Side-chain replacements in a minibinder against TEN1

The target was CST complex subunit TEN1 from Cunninghamellaceae.

Target sequence: MSSVPSGKPVLLQDLVANADLYDNTSIRVTGKLTLLENTAMVEYKHASLRLNTELVDVSAPTGAMIQCIGEVKYDVNVGQLVLTPRILKMVETMDMEIYEKAVKLLNQYQQST

Starting binder sequence: MNEEDYEDLFFLFTEALKALEKKMEKKGKLSKEEKKIIRQAKKAIESGDPNRSDYKEILDIFEEAANQ

This is the structural model for those sequences.
Amino acid sequence: MSSVPSGKPVLLQDLVANADLYDNTSIRVTGKLTLLENTAMVEYKHASLRLNTELVDVSAPTGAMIQCIGEVKYDVNVGQLVLTPRILKMVETMDMEIYEKAVKLLNQYQQST
Amino acid sequence: MNEEDYEDLFFLFTEALKALEKKMEKKGKLSKEEKKIIRQAKKAIESGDPNRSDYKEILDIFEEAANQ
């Protein structure tokens, strides 16, 4: 068991659709890295989230599946949620069909408490 | 699936099992079917096989419990 704090697993589409619910929280999201000139983003199934990479070195290439753990905050200058990962890693062999179902079920069970 | 990615999924399954157990404790007692679901989920998680078919069985068990 790791002693490193983990963010709440959340599907990217649910995060973006419920931005006010997740503002100022620690989350874990998984998706495809997109690197543009001055912008890093994580994308999955038409949802995207801006990344602030000040705390991490981004060694993964554009198109790589990554997992990000960090704090998400609404940034008025960007006009949307921005995730600041403290952990950014490639998940080269992750089965996203299974991962998505697992996260969805976990969230469903946690809602009924 | 490599070991690192497996560990991420294993963590999710472990957390889902904890949430399922907590939900069932609030009911006051477990039915025969609920005990079976928990036992099957624990067995699947403990097998540790990165084979995709094992993970589908676990997800099917959790989906069945969620629909109750």

Every structure and binding outcome here was predicted by computer, and none was measured experimentally.

Trial 1. Glu15Arg and Tyr55Leu together underperformed in silico against the starting binder, which remained the template, meaning the best design so far. Binder Glu15, in helix 1, had rested against target Leu106, and Tyr55, in helix 3, against target Ile98. The variant could not be placed reliably, so either the charge reversal or the lost aromatic ring may have been responsible.

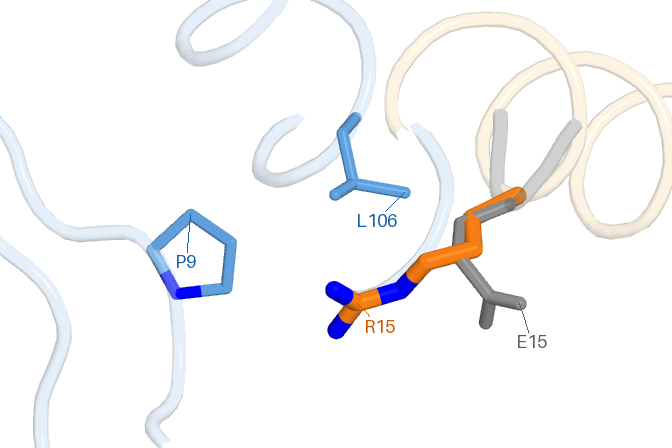
Glu15Arg near target Pro9 and Leu106, with the old side chain in gray, the new one in orange and target residues in blue. Each close-up shows one of several predicted models, with close polar atoms joined by dashes; only those that persist from model to model count as bonds in the text.

Trial 2. Phe11Gln with Ala16Asn, both in helix 1, was disfavored by the calculation. Binder Phe11 had only grazed target Arg28, while Ala16 had lain against target Leu106. No dependable complex emerged. Asparagine's amide needs hydrogen-bond partners that a leucine side chain cannot offer, which may have contributed.

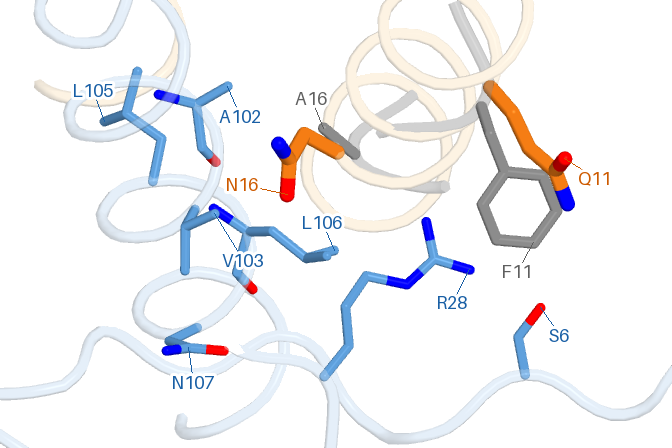
Ala16Asn and Phe11Gln, overlaid on the earlier pose, with target residues including Arg28, Ala102 and Leu106.

Trial 3. Lys23Tyr and Ala65Val left predicted binding about the same, and the template was kept. Binder Tyr23, in helix 1, retained the lysine's contact with target Ser112 and also reached Tyr109. In helix 3, Val65 lacked the alanine's faint contact with that tyrosine. Hydrogen bonds from binder Asp5 to the backbone of target Glu92, and from the backbone of binder Phe62 to target Tyr109, disappeared, perhaps offsetting any gain.

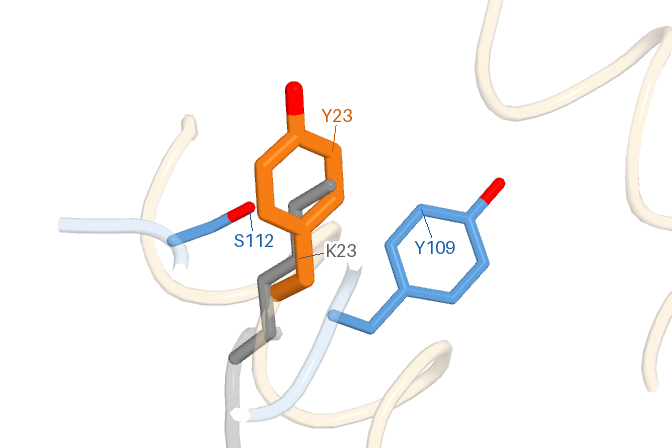
Lys23Tyr beside target Tyr109 and Ser112.

Trial 4. Asp8Leu with Leu9Ala gave a far poorer predicted binder. In helix 1, Asp8 had formed a salt bridge with target Lys89, and Leu9 had nestled against target Ile98 and Tyr99. The pair removed both a charge and hydrophobic bulk, and the binder's position became uncertain. Alanine was probably too short to cover the leucine's patch.

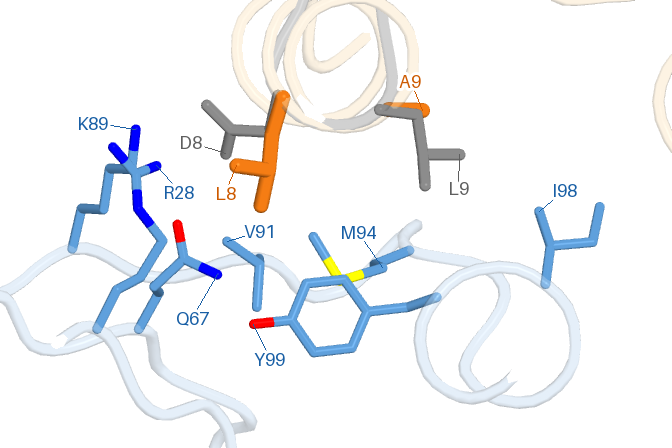
Asp8Leu and Leu9Ala with target residues including Lys89, Ile98 and Tyr99.

Trial 5. The calculation was essentially indifferent to Leu59Phe with Ala65Leu, both in helix 3, and neither was adopted. Binder Leu59 had touched target Ile98, Lys101 and Ala102, whereas phenylalanine kept only Lys101. Leu65 lost the alanine's slight contact with target Tyr109. The contacts did not explain why these losses were tolerated.

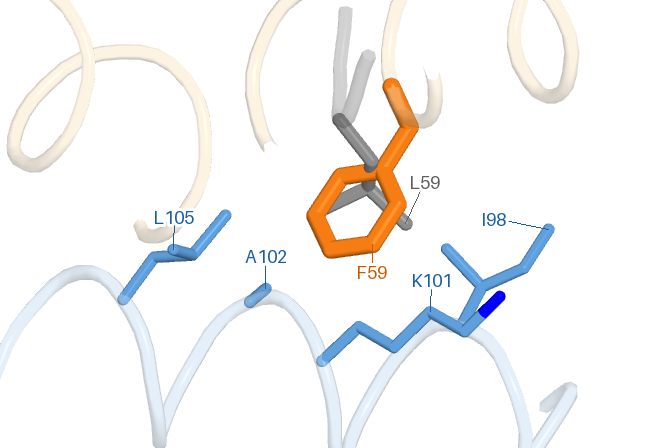
Leu59Phe near target Ile98, Lys101, Ala102 and Leu105.

Trial 6. Leu9Thr and Leu20Ser were strongly disfavored by the calculation. These helix 1 leucines had met target Ile98 and Tyr99 (position 9) and Tyr109 (position 20). With short, polar side chains at both sites, no trustworthy binding mode was found. As in trial 4, position 9 may have needed more hydrophobic bulk, although it was never changed alone.

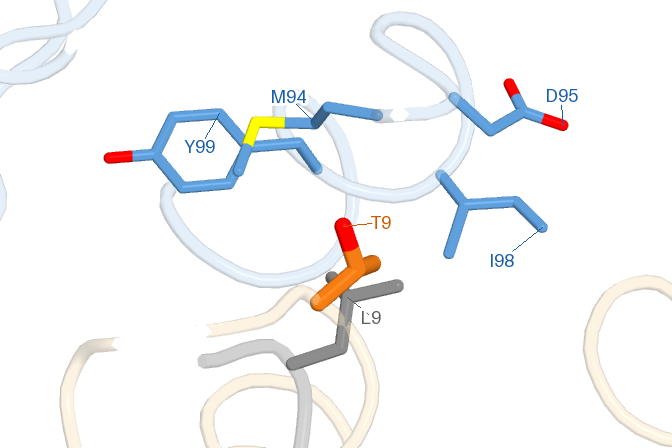
Leu9Thr facing target Met94, Asp95, Ile98 and Tyr99.

Trial 7. Leu12Lys combined with Phe62Gln underperformed badly in silico. Binder Leu12, in helix 1, had sat among target Pro9, Tyr99, Ala102 and Val103. Phe62, in helix 3, had leaned on target Tyr109 and hydrogen-bonded to it through the backbone. The variant's placement was unresolved, plausibly because a charge suited the nonpolar pocket poorly and glutamine could not replace an aromatic ring.

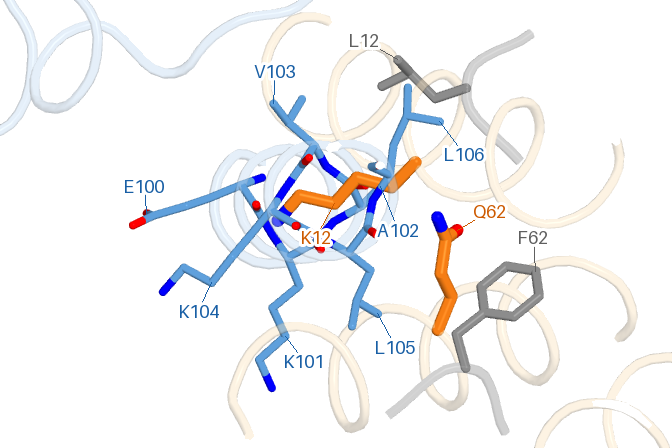
Leu12Lys and Phe62Gln, overlaid on the earlier pose, along target residues Glu100 to Leu106.

Trial 8. A much poorer predicted binder resulted from Phe13Tyr with Ala65Val. Binder Phe13, in helix 1, had contacted target Ala102, while Ala65 had only brushed target Tyr109. No reliable complex was obtained. Because Ala65Val had been tolerated in trial 3, suspicion fell on the tyrosine, whose hydroxyl may have lacked room or a polar partner.

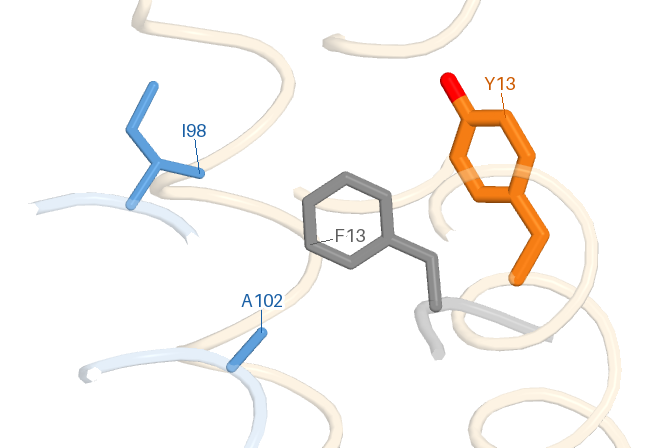
Phe13Tyr, overlaid on the earlier pose, near target Ile98 and Ala102.

Trial 9. Asp8Gln with Ala16Val outperformed the starting binder in silico and became the template. Binder Gln8 gave up the salt bridge to target Lys89, but hydrogen-bonded to Arg28 and lay against Gln67 and Met94. Binder Val16 kept target Leu106 and added Tyr109. Elsewhere, binder Leu59 reached target Leu105, and binder Glu63 formed a salt bridge with target Lys101. Both the longer, neutral amide and the larger nonpolar side chain plausibly fitted their surroundings better, but their contributions could not be separated.

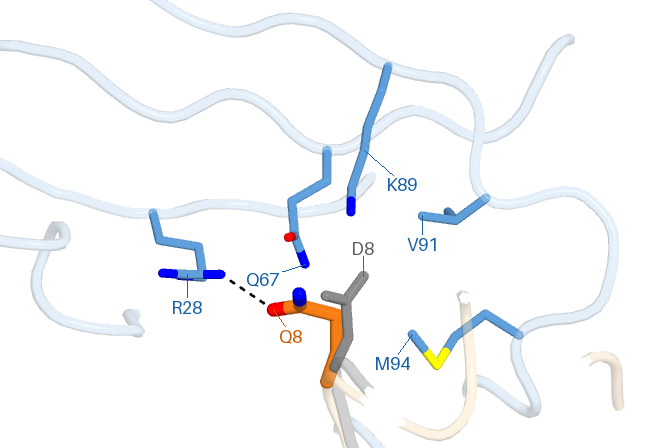
Asp8Gln among target Arg28, Gln67, Lys89, Val91 and Met94.

Trial 10. The calculation heavily disfavored Leu12Met with Leu59Val. Binder Leu12 had filled the pocket of target Pro9, Tyr99, Ala102 and Val103, and Leu59 had spanned target Ile98, Lys101, Ala102 and Leu105. Both replacements were hydrophobic, yet the pose became uncertain. Shape probably mattered too, since methionine is unbranched and flexible, while valine is shorter and less suited to helices.

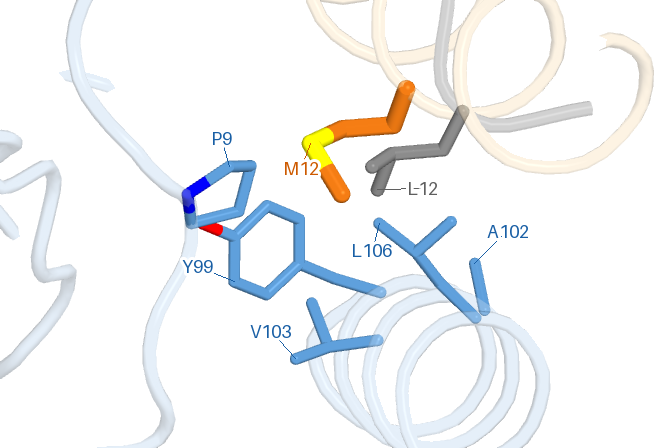
Leu12Met beside target Pro9, Tyr99, Ala102, Val103 and Leu106.

Trial 11. Ala19Lys and Glu63Leu made a far poorer predicted binder. Binder Ala19, in helix 1, had lain against target Tyr109. Glu63, in helix 3, had touched target Leu105 and paired with Lys101. The variant had no well-defined position on the target. Leucine could not preserve the salt bridge, and the long lysine may have crowded the tyrosine.

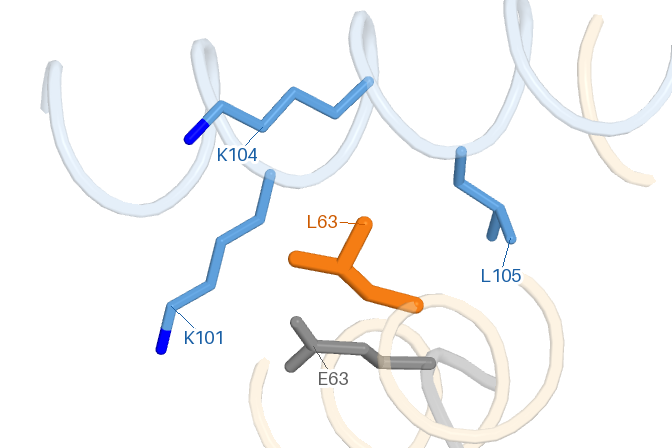
Glu63Leu near target Lys101, Lys104 and Leu105.

Trial 12. Gln8Glu with Leu12Tyr fell far short of the template in silico. Binder Gln8 had hydrogen-bonded to target Arg28 and touched Gln67 and Met94, while Leu12 had occupied the pocket by target Tyr99 and Val103. No convincing complex was predicted. An acid had been accommodated at position 8 in the starting binder, so an oversized tyrosine at position 12 seemed the likelier cause.

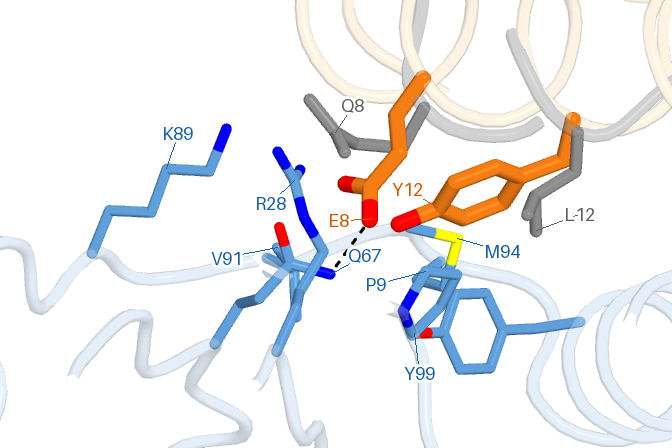
Leu12Tyr and Gln8Glu with target residues including Pro9, Arg28, Gln67 and Tyr99.

Trial 13. Asn2Ser with Ala66Trp was disfavored by the calculation. In the binder's N-terminal loop, Ser2 kept the backbone hydrogen bond to target Thr93 but lost the asparagine's side-chain interactions with it. Trp66, in helix 3, touched target Tyr109 and Ser112 but lacked the alanine's backbone hydrogen bond to Tyr109. Binder Leu20 also parted from that tyrosine, and Asp5 from the backbone of target Glu92. The large ring may have disturbed more than it added.

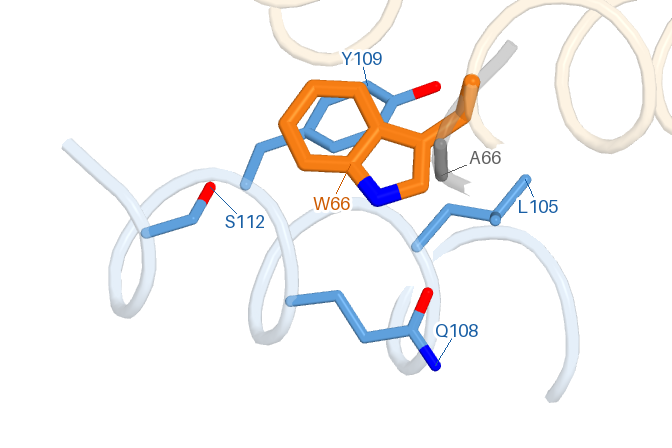
Ala66Trp near target Leu105, Gln108, Tyr109 and Ser112.

Trial 14. Glu63Phe and Ala66Gly, both in helix 3, underperformed in silico. Binder Phe63 still touched target Lys101, but lost the salt bridge and the Leu105 contact. Gly66 merely skimmed target Gln108 and Tyr109, and binder Leu59 withdrew from target Lys101 and Leu105. New polar links, from binder Glu4 to target Lys89 and binder Gln8 to target Gln67, apparently did not compensate for the looser fit of helix 3.

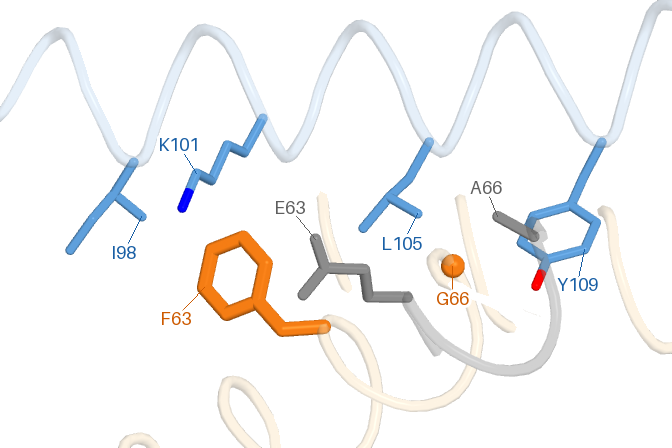
Glu63Phe and Ala66Gly, with the old binder overlaid on the new pose, near target Ile98, Lys101, Leu105 and Tyr109.

Trial 15. Leu20Gly with Glu63Leu was a poorer predicted binder. Binder Gly20 hardly reached target Tyr109, which the leucine had covered, and Leu63 kept target Leu105 but lost Lys101. Contacts from binder Phe62 to target Tyr109 and binder Glu4 to target Lys89 appeared, while others near target Glu92 and Thr93 vanished. The penalty was smaller than in trial 11, which shared Glu63Leu, suggesting that Ala19Lys had added to that larger loss.

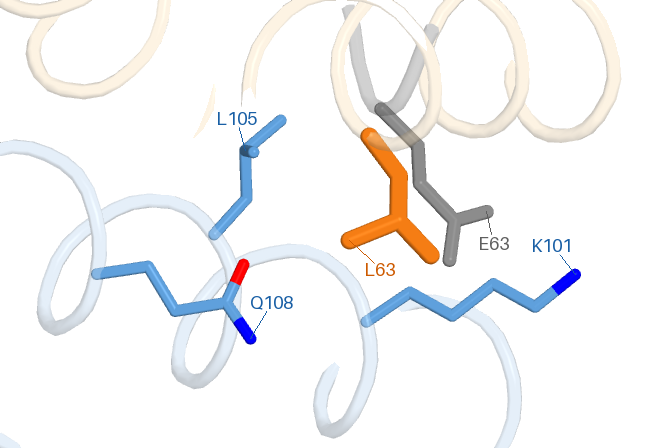
Glu63Leu facing target Lys101, Leu105 and Gln108.

Trial 16. The calculation disfavored Leu59Asp with Asp60Gln. Binder Leu59 had covered the patch around target Ile98 and Ala102, and its helix 3 neighbor Asp60 had paired with target Lys101. Neither new residue held a lasting contact. The binder shifted, its Glu63 losing target Lys101 and its Glu34 replacing Phe62 as a hydrogen-bond partner of target Tyr109. A carboxylate was probably ill suited to the leucine's largely nonpolar site.

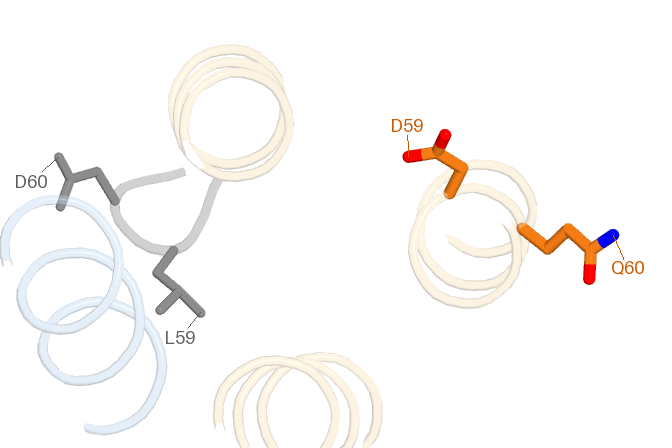
Leu59Asp and Asp60Gln, with the old binder overlaid on the new pose and no target residue close enough to draw.

Trial 17. Asn2Val together with Glu63His underperformed by a wide margin in silico. Binder Asn2 had hydrogen-bonded to target Thr93, and Glu63 had engaged target Lys101 and Leu105. The variant's pose was unreliable. Valine has no polar side-chain group and histidine no negative charge, so anchoring may have weakened at both sites.

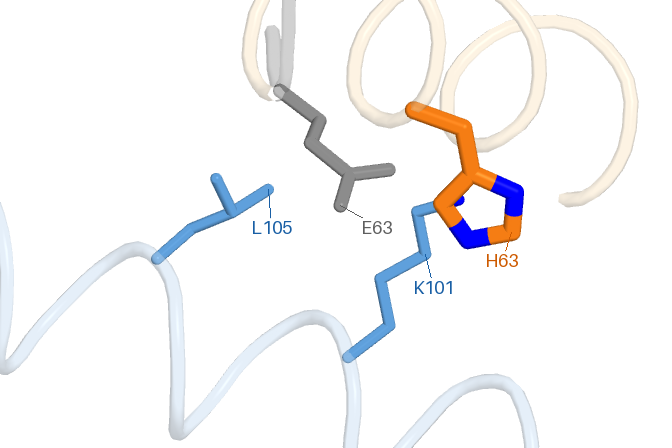
Glu63His, overlaid on the earlier pose, near target Lys101 and Leu105.

Trial 18. Met24Leu with Pro50Leu was favored by the calculation and became the template. Neither position, in helix 1 and a loop respectively, contacted the target consistently before or after. Binder Met1 gained target Met94 and Asp95, and the hydrogen bond from binder Gln8 moved from target Arg28 to Gln67. Meanwhile, binder Asn2 fitted less closely against target Thr93, and binder Leu59 lost target Leu105. These exchanges did not clearly explain the gain, which may have come through the binder's own fold.

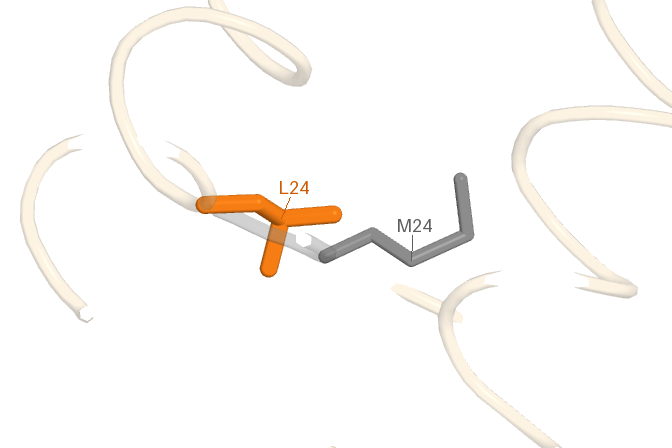
Met24Leu, with no target residue close enough to draw.

Trial 19. Glu15Gln and Ile38Leu yielded a better predicted binder, and both were carried forward. Binder Gln15 only grazed target Leu106, as the glutamate had in the template, and position 38, in helix 2, made no persistent target contact with either side chain. The contacts offered no explanation. Removing a charge near the hydrophobic surface, or leucine's greater preference for helices, might have helped.

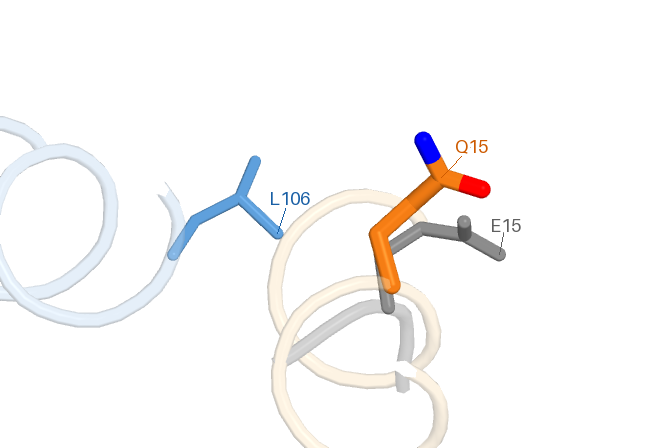
Glu15Gln beside target Leu106.

The best design overall came from trial 19 and carried Asp8Gln, Glu15Gln, Ala16Val, Met24Leu, Ile38Leu and Pro50Leu. It far outperformed the starting binder in silico, and its interface was predicted with confidence.

Final binder sequence: MNEEDYEQLFFLFTQVLKALEKKLEKKGKLSKEEKKILRQAKKAIESGDLNRSDYKEILDIFEEAANQ

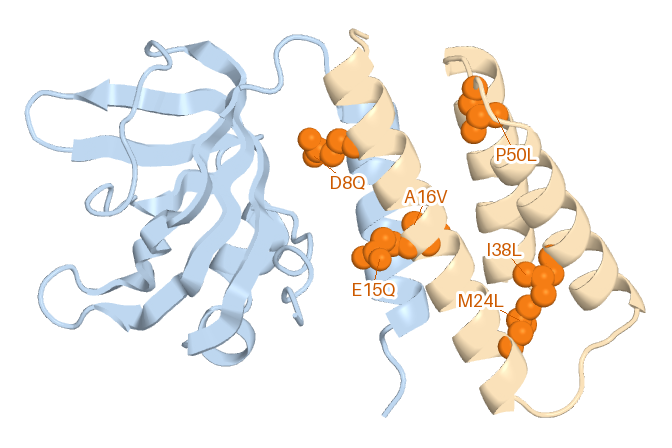
The final complex, with the target in pale blue, the binder in pale orange and side chains that differ from the start as orange spheres.

The predictions favored a binder that laid helices 1 and 3 along the target helix running from Ile98 to Tyr109. Binder Leu9, Leu12, Phe13, Tyr55 and Leu59 covered the hydrophobic stretch from target Ile98 to Val103. Val16, Ala19, Leu20, Phe62 and Ala66 gathered around target Leu105, Leu106 and Tyr109. The preferred side chains were leucine at 9, 12 and 20, aromatic rings at 13, 55 and 62, a sizeable hydrophobe at 59, valine at 16, and alanine at 19 and 66.

At the edge, the predictions favored polar groups. Binder Asn2 and Asp5 hydrogen-bonded to the loop around target Thr93, binder Gln8 to target Gln67, and binder Arg52 paired with target Asp95. Glutamate remained the preferred residue at binder position 63, although its salt bridge to target Lys101 was absent from the final model, as was any to Lys89.

Since replacements were always paired, these preferences remained inferences. The calculations argued against shrinking Leu9 or Leu20, reshaping Leu12, adding a hydroxyl to Phe13, placing charges in the hydrophobic face, and putting tryptophan or glycine at position 66. Extra bulk at positions 23 and 65 brought no apparent benefit, whereas leucines away from the interface featured in designs that the predictions favored.